The target is a LysR family transcriptional regulator from Clostridia, possibly just one domain of it.

Target sequence: MEIRVLRYFLVTAREQNITKAAELLHITQPTLSRQLAALEEELGTSLFIRGNKKITLTEKGILLKRRAMEILELEEKTLEELLDKEHLVEGSAGRGDFQRVV

Starting nanobody, numbered sequentially along the chain: QVQLVESGGGLVQPGRSLRLSCAASGYNFNSHITAWYRQAPGKQRELVASITKGGNTDYADSVKGRFTISRDNGKNTVYLQMNSLKPEDTAVYYCNVRIYDYWGQGTQVTVSS

Here is the predicted structure of the unmutated complex.
Amino acid sequence: MEIRVLRYFLVTAREQNITKAAELLHITQPTLSRQLAALEEELGTSLFIRGNKKITLTEKGILLKRRAMEILELEEKTLEELLDKEHLVEGSAGRGDFQRVV
Amino acid sequence: QVQLVESGGGLVQPGRSLRLSCAASGYNFNSHITAWYRQAPGKQRELVASITKGGNTDYADSVKGRFTISRDNGKNTVYLQMNSLKPEDTAVYYCNVRIYDYWGQGTQVTVSS
């Protein structure tokens, strides 16, 4: 389970609209739909209830939304701490090998 | 509903300056890592500058000394000051809020004689 797919799930859950979520994420709607279906298959459960108007969450989807927010916040805190030049340990010299984290 | 809007792009001559703005609505991103990316035709999107919650900044080597990223906490807005523009800076510029991977629609910057 990749953090990237948790972002896709969280944005879709917040927007309740897969097309709008795809626009915000700068990916195609078919790509987003496929990644979310793969996540549901990996977890062995449905996360969304589809309807004519909006996508809503199952009980498992509500749990995952809460946990995904916690995971994403921890990842960002970790990056903030690693990028803080005042806390770099011996052997680090700024931007070094830390080019991208996503 | 969340929306990120980039503005300030345009057509300018080499050596001139532009200031890009990224304004958010429906979400306060002052507490999140925010970055500017750019994409020239036929190239991959590349990181230009980033700013952390604590105010630490980082820049691509190609723009160091010429570009400055900043944040206005009161306006929910992140800026990119672009000085000494070169034709190589021609691209669509996107702002990104990293925690959720939110992107705006982009603003075109064209540097040409």
């Amino acid at each position: 389970m990749e953090i990237r797919v948790l972002r896709y799930f969280l944005v879709t859950a917040r927007e309740q609209n897969i097309t709008k979520a795809a626009e915000l994420l700068h990916i195609t709607q078919p790509t987003l739909s496929r990644q979310l279906a793969a996540l549901e298959e990996e977890l062995g459960t449905s996360l969304f209830i589809r309807g004519n108007k909006k996508i809503t969450l199952t009980e498992k989807g509500i749990l995952l939304k809460r946990r995904a927010m916690e995971i994403l916040e921890l990842e960002e805190k970790t990056l903030e701490e690693l990028l803080d030049k005042e806390h770099l340990v011996e052997g680090s010299a700024g931007r070094g090998d830390f080019q991208r984290v996503v | 509903q969340v929306q990120l809007v980039e503005s300030g792009g345009g057509l300018v001559q080499p050596g001139r300056s532009l200031r890009l703005s990224c304004a958010a609505s429906g979400y306060n991103f002052n507490s999140h890592i925010t970055a500017w990316y750019r994409q020239a035709p036929g190239k991959q999107r590349e990181l230009v500058a980033s700013i952390t919650k604590g105010g630490n900044t980082d820049y691509a080597d190609s723009v160091k000394g010429r570009f400055t990223i900043s944040r206005d906490n009161g306006k929910n807005t992140v800026y990119l000051q672009m000085n000494s523009l070169k034709p190589e800076d021609t691209a669509v510029y996107y702002c990104n809020v990293r925690i959720y991977d939110y992107w705006g629609q982009g603003t075109q910057v064209t540097v040409s004689s």

All structures and effects of sequence changes described here are computed predictions, not measurements.

## Mutant 1

Q: Which direction does predicted binding move with Ile99→Val?

A: Downward. In the template, the best design so far, CDR3's Ile99 rests against the target's helical Leu72, Glu73 and Glu76, and its backbone hydrogen-bonds to target Arg7. With valine, no reliable binding pose emerges. Valine is one carbon shorter, so this spot probably needs isoleucine's reach.

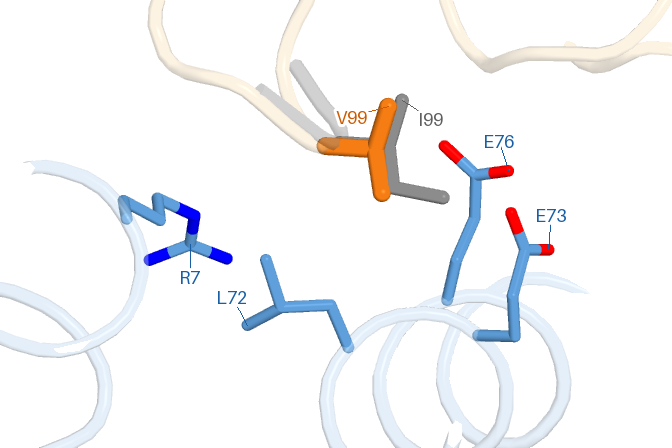
Ile99→Val by target Arg7, Leu72, Glu73 and Glu76, with the old side chain gray, the new one orange and target residues blue. Dashes in these pictures mark polar contacts in a single prediction; only those that persist from model to model count as bonds in the text.

## Mutant 2

Q: What would you expect Gly54→Ala + Ile99→Val to do to binding, if anything?

A: Probably weaken it. CDR2's Gly54 only grazes target Glu80, and adding a methyl group there does not rescue Val99: the pose is again uncertain. The valine alone could account for this.

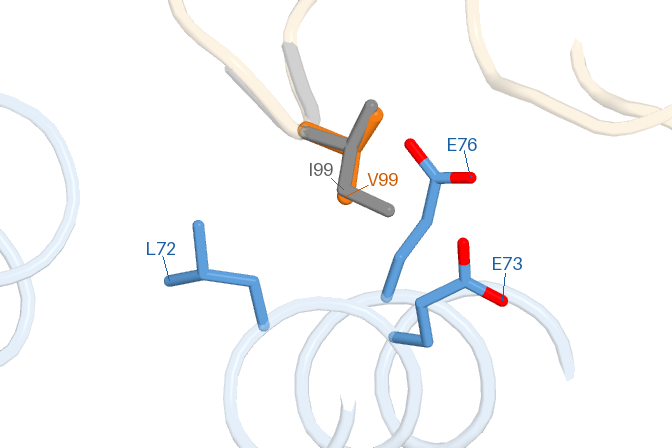
Ile99→Val by target Leu72, Glu73 and Glu76.

## Mutant 3

Q: Predicted verdict on Asp58→Gly?

A: Beneficial, and this becomes the template. CDR2's Asp58 has no lasting target contact, while glycine brushes target Glu86, His87 and Leu88. The nanobody shifts: its Ile33, Tyr37 and Leu47 gain contacts with target Val89, Gly91 and Leu88, respectively, while its Gln1 leaves target Lys20 and Ile33 leaves target Glu80. Removing a negative charge may ease the approach to this acidic stretch.

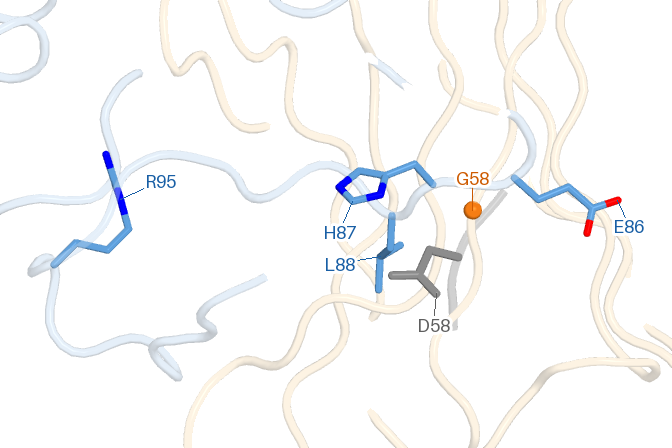
Asp58→Gly by target Glu86, His87, Leu88 and Arg95.

## Mutant 4

Q: Which way does modelled binding go with Lys53→Tyr + Tyr59→Gly?

A: Downward. In CDR2, Lys53's backbone hydrogen-bonds to target Glu80, which tyrosine merely skims. Position 59 trades a faint contact with target Leu88 for one with Asp97. The pose moves, costing the nanobody its contacts with target Val89 and Gly91 and His32's packing against target Glu76. Either substitution could be responsible.

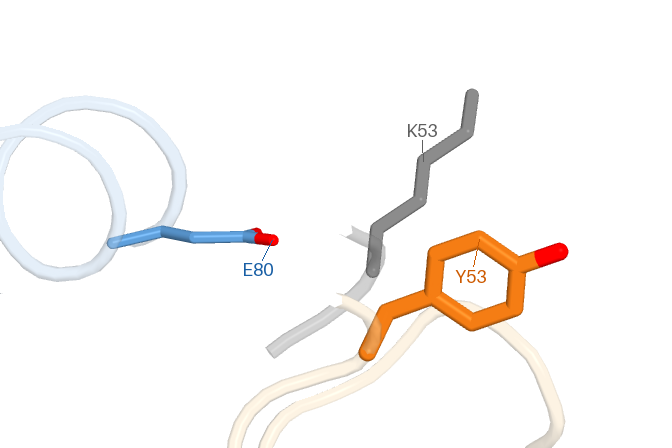
Lys53→Tyr by target Glu80.

## Mutant 5

Q: How would you expect Tyr27→Gln + Ile33→Gly + Gly58→Ser to affect binding?

A: Probably weaken it greatly, with no dependable pose. In CDR1, Tyr27 lies against target Arg14, while Ile33 touches target Glu76 and Val89 and hydrogen-bonds to Glu76 through its backbone. Losing the ring and the hydrophobic side chain plausibly matters more than changing the peripheral Gly58, though this mutant cannot separate them.

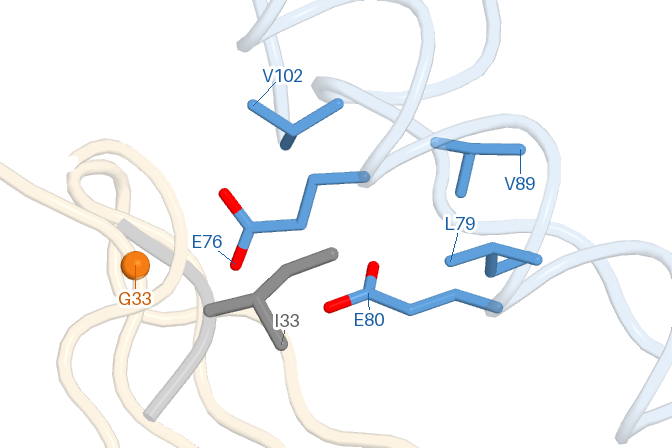
Ile33→Gly by target Glu76, Leu79, Glu80, Val89 and Val102.

## Mutant 6

Q: What is the computed verdict on Arg98→His?

A: Beneficial, giving a new template. CDR3's Arg98 forms a salt bridge with target Glu75 but sits near the like charge of target Arg7. Histidine keeps the backbone bond to Arg7, hydrogen-bonds to both residues and packs against target Glu75, Glu76 and Leu79. A largely neutral ring seems to suit this mix of charges better.

The pose also shifts. Contacts with the target's Leu88 to Gly91 stretch go, while the nanobody's Gln1 and Val2 engage target Lys20, and Val2 meets target Leu24.

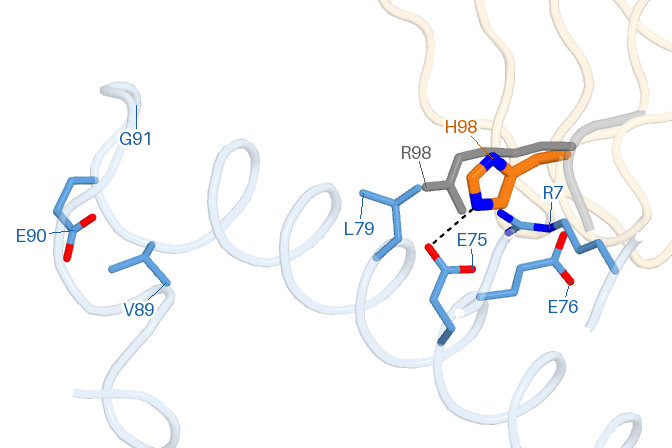
Arg98→His by target Arg7, Glu75, Glu76 and Leu79.

## Mutant 7

Q: Where does predicted binding head with Lys53→Arg + Tyr100→Leu + Tyr102→Phe?

A: Sharply downward, without a trustworthy pose. In the template, Lys53 packs against and hydrogen-bonds to target Glu80. In CDR3, Tyr100 covers target Leu10 and Met69, and Tyr102 covers target Val11 and Leu24. The substitutions preserve positive charge or hydrophobic character, so the contacts offer no clear culprit.

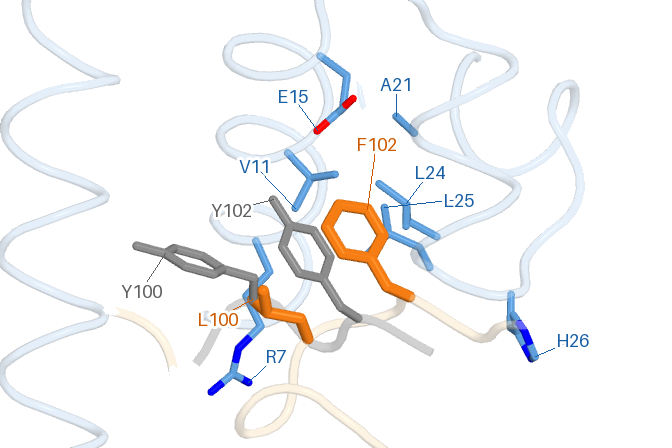
Tyr100→Leu + Tyr102→Phe, overlaid on the template's pose, by target Arg7, Val11, Leu24 and Leu25.

## Mutant 8

Q: What would you expect from Ile33→Asn + Lys53→Asn + Ile99→Pro?

A: Probably much weaker binding; no convincing pose is found. Asparagine puts a polar group where Ile33 meets target Glu76 and Leu79, and removes Lys53's positive charge beside target Glu80. Proline restricts the backbone where Ile99 bonds to target Arg7, and lacks its reach toward target Leu72. Any of these could contribute.

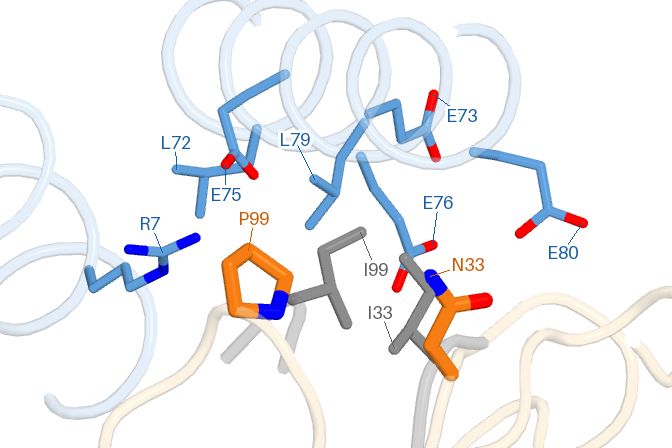
Ile99→Pro + Ile33→Asn, overlaid on the template's pose, by target Arg7, Leu72, Glu76 and Leu79.

## Mutant 9

Q: Predicted verdict on His98→Tyr + Tyr100→Leu + Asp101→Asn?

A: Beneficial, and all three enter the template. Tyr98 gives up histidine's extra hydrogen bond to target Arg7 but retains the backbone bond, the bond to target Glu75 and the packing. Leu100 stays on target Leu10 and exchanges Met69 for Arg14, while the nanobody's Ile99 picks up Met69. Asn101, like the aspartate, only grazes target Arg7, Leu24 and Leu25.

The credit cannot be divided, but Leu100, also present in mutant 7, is evidently acceptable in this company.

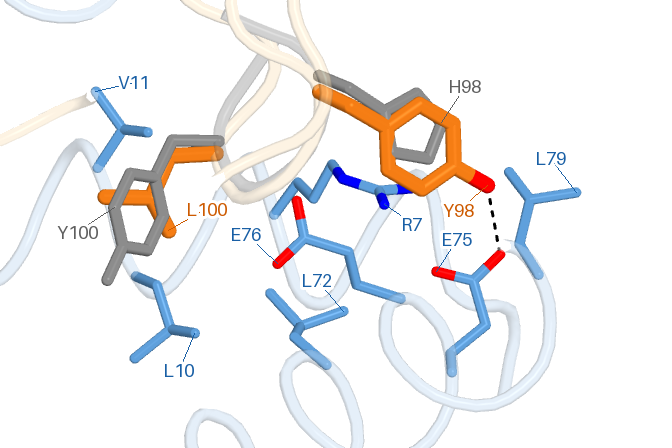
His98→Tyr + Tyr100→Leu by target Arg7, Leu10, Glu75, Glu76 and Leu79.

## Mutant 10

Q: Which direction does computed binding take with Thr52→Leu + Leu100→Glu?

A: Steeply downward, with no reliable pose. CDR2's Thr52 sits against target Glu80 and Leu83, where leucine may be too bulky. Leu100 touches target Leu10 and Arg14. Glutamate could pair with that arginine, but would also press a charge against the hydrophobic Leu10. Either explanation is possible.

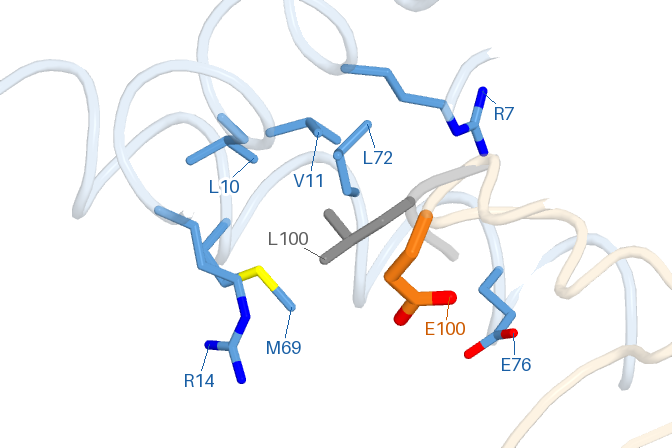
Leu100→Glu, overlaid on the template's pose, by target Leu10, Val11, Arg14 and Met69.

## Mutant 11

Q: What would you expect Tyr27→Leu + His32→Asp to do to binding strength?

A: Probably weaken it a great deal. The nanobody adopts a different pose, with Leu27 against target Glu76 instead of Arg14. CDR1's His32 hydrogen-bonds to and packs against Glu76, whereas aspartate finds no stable contact. Repulsion between the two acids is a plausible cause, as is losing Tyr27's ring.

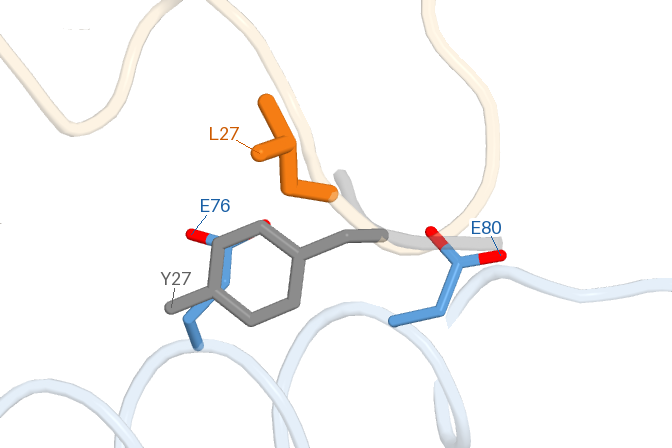
Tyr27→Leu, with the old binder overlaid on the new pose, by target Glu76 and Glu80.

## Mutant 12

Q: What is the modelled verdict on Tyr27→Gln + Thr52→Trp + Asn56→Gln?

A: Strongly detrimental, leaving no credible pose. The ring against target Arg14 is gone again, tryptophan may crowd Thr52's place by target Glu80 and Leu83, and glutamine lengthens the CDR2 side chain touching target His87. Their separate effects are unknown.

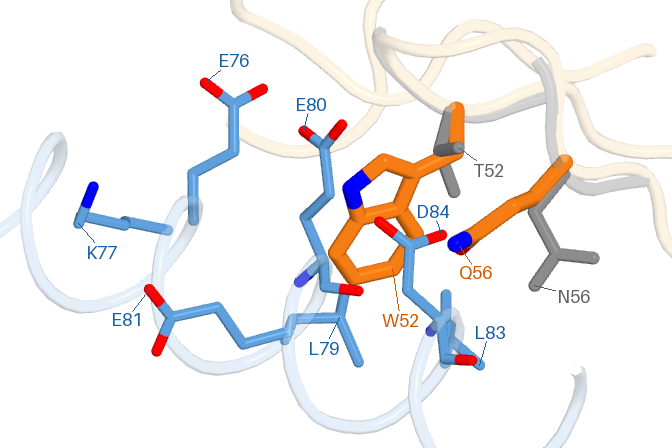
Thr52→Trp + Asn56→Gln, overlaid on the template's pose, by target Glu80, Leu83 and Asp84.

## Mutant 13

Q: Which way does predicted binding move with Ser31→Lys + Thr34→Val?

A: Upward, so both join the template. In CDR1, position 31 only brushes target Glu76 and position 34 has no steady target contact, before or after. Elsewhere, the nanobody's Tyr102 gains a hydrogen bond to target Arg14 and its Gly54 loses one to target Glu80. Lysine may complement the acidic helix, or valine may steady the loop, but direct contacts do not explain the gain.

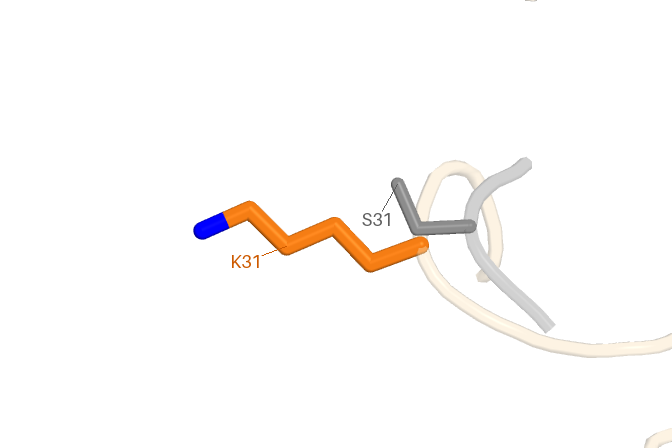
Ser31→Lys, with no target residue near enough to draw.

## Mutant 14

Q: What would you expect Gly58→Ser to do to binding, if anything?

A: Probably nothing much, and the template keeps glycine. Gly58 skims target Arg95 and Asp97, and serine skims just Arg95. This edge position seems content with either small, uncharged residue, suggesting that mutant 5 suffered from its other substitutions.

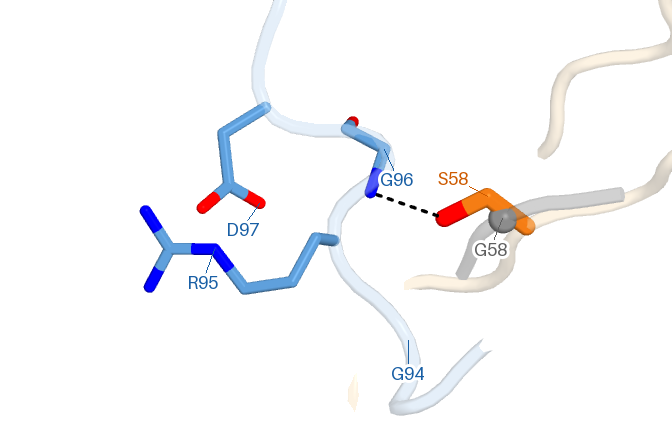
Gly58→Ser by target Gly94, Arg95, Gly96 and Asp97.

## Mutant 15

Q: Computed verdict on Lys31→Val + Asn101→Gly?

A: Detrimental. Valine, like lysine, hardly touches target Glu76. In the current template, Asn101 hydrogen-bonds to and packs against Arg100 in the target's tail, and glycine loses both interactions. The pose shifts, parting the nanobody's Tyr98 from target Arg100 and its Trp103 from target Val102. A looser hold on the tail is a likely cause, though losing lysine's charge may also matter.

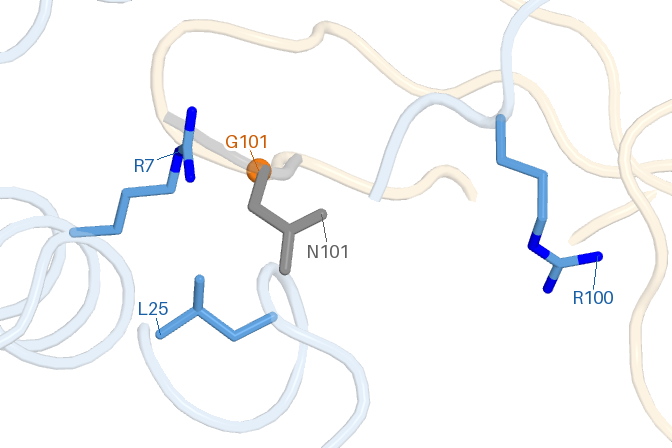
Asn101→Gly by target Arg7, Leu25 and Arg100.

## Mutant 16

Q: Which direction does predicted binding move with Tyr27→Asp?

A: Downward. Aspartate replaces tyrosine's packing against target Arg14 with a salt bridge. However, the nanobody's Tyr102 loses its hydrogen bond to Arg14, and its Val2 loses target Lys20 and Leu24. The ring appears to support this region better than a charge pair does, consistent with the losses in mutants carrying Gln27 or Leu27.

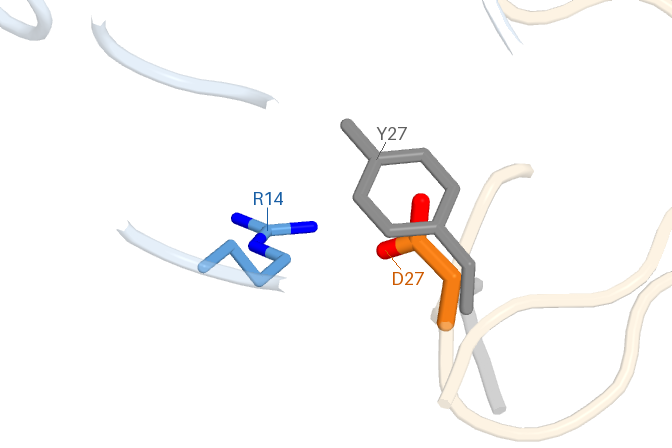
Tyr27→Asp by target Arg14.

## The final design

The best design is mutant 13, which differs from the start by Ser31→Lys + Thr34→Val + Asp58→Gly + Arg98→Tyr + Tyr100→Leu + Asp101→Asn. It has a confidently modelled interface and is predicted to bind far better than the starting nanobody.

Final sequence: QVQLVESGGGLVQPGRSLRLSCAASGYNFNKHIVAWYRQAPGKQRELVASITKGGNTGYADSVKGRFTISRDNGKNTVYLQMNSLKPEDTAVYYCNVYILNYWGQGTQVTVSS

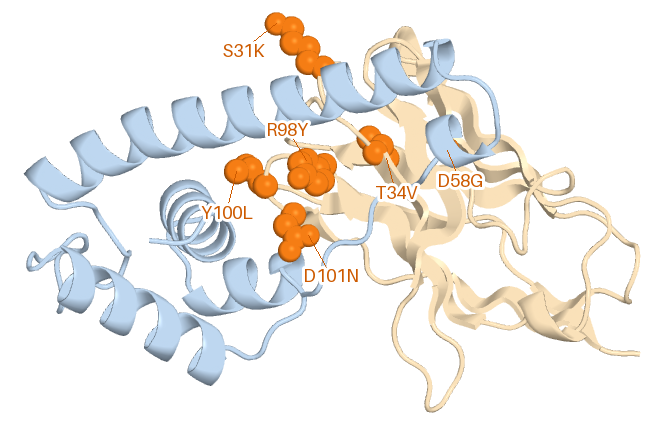
The whole final complex, with the target pale blue, the nanobody pale orange and side chains that differ from the start as orange spheres.

## What the target wants

The predictions favor a CDR3 that combines hydrophobic packing with hydrogen bonds. Position 98 does well with a ring that can hydrogen-bond, histidine or tyrosine, between target Arg7 and Glu75. Position 99 prefers isoleucine against target Met69, Leu72, Glu73 and Glu76. Leu100 covers target Leu10, the polar Asn101 meets target Arg100, and Tyr102 spans target Val11, Leu24 and Arg14.

In CDR1, the predictions favor Tyr27's ring against target Arg14. They also support keeping His32, Ile33, the compact Thr52 and Lys53 along the target's Glu76 to Glu80 stretch, although these were only changed in combinations. Position 58 is best small and uncharged. The framework contributes too, with Trp103 against target Leu24 to His26, and Leu47 against target Phe98.

The predictions argue against shortening Ile99, restoring Arg98 beside target Arg7, or trading Tyr27's ring for a salt bridge. With less certainty, they also disfavor acids at nanobody positions 32 and 100, bulk at 52, and glycine at 33 or 101.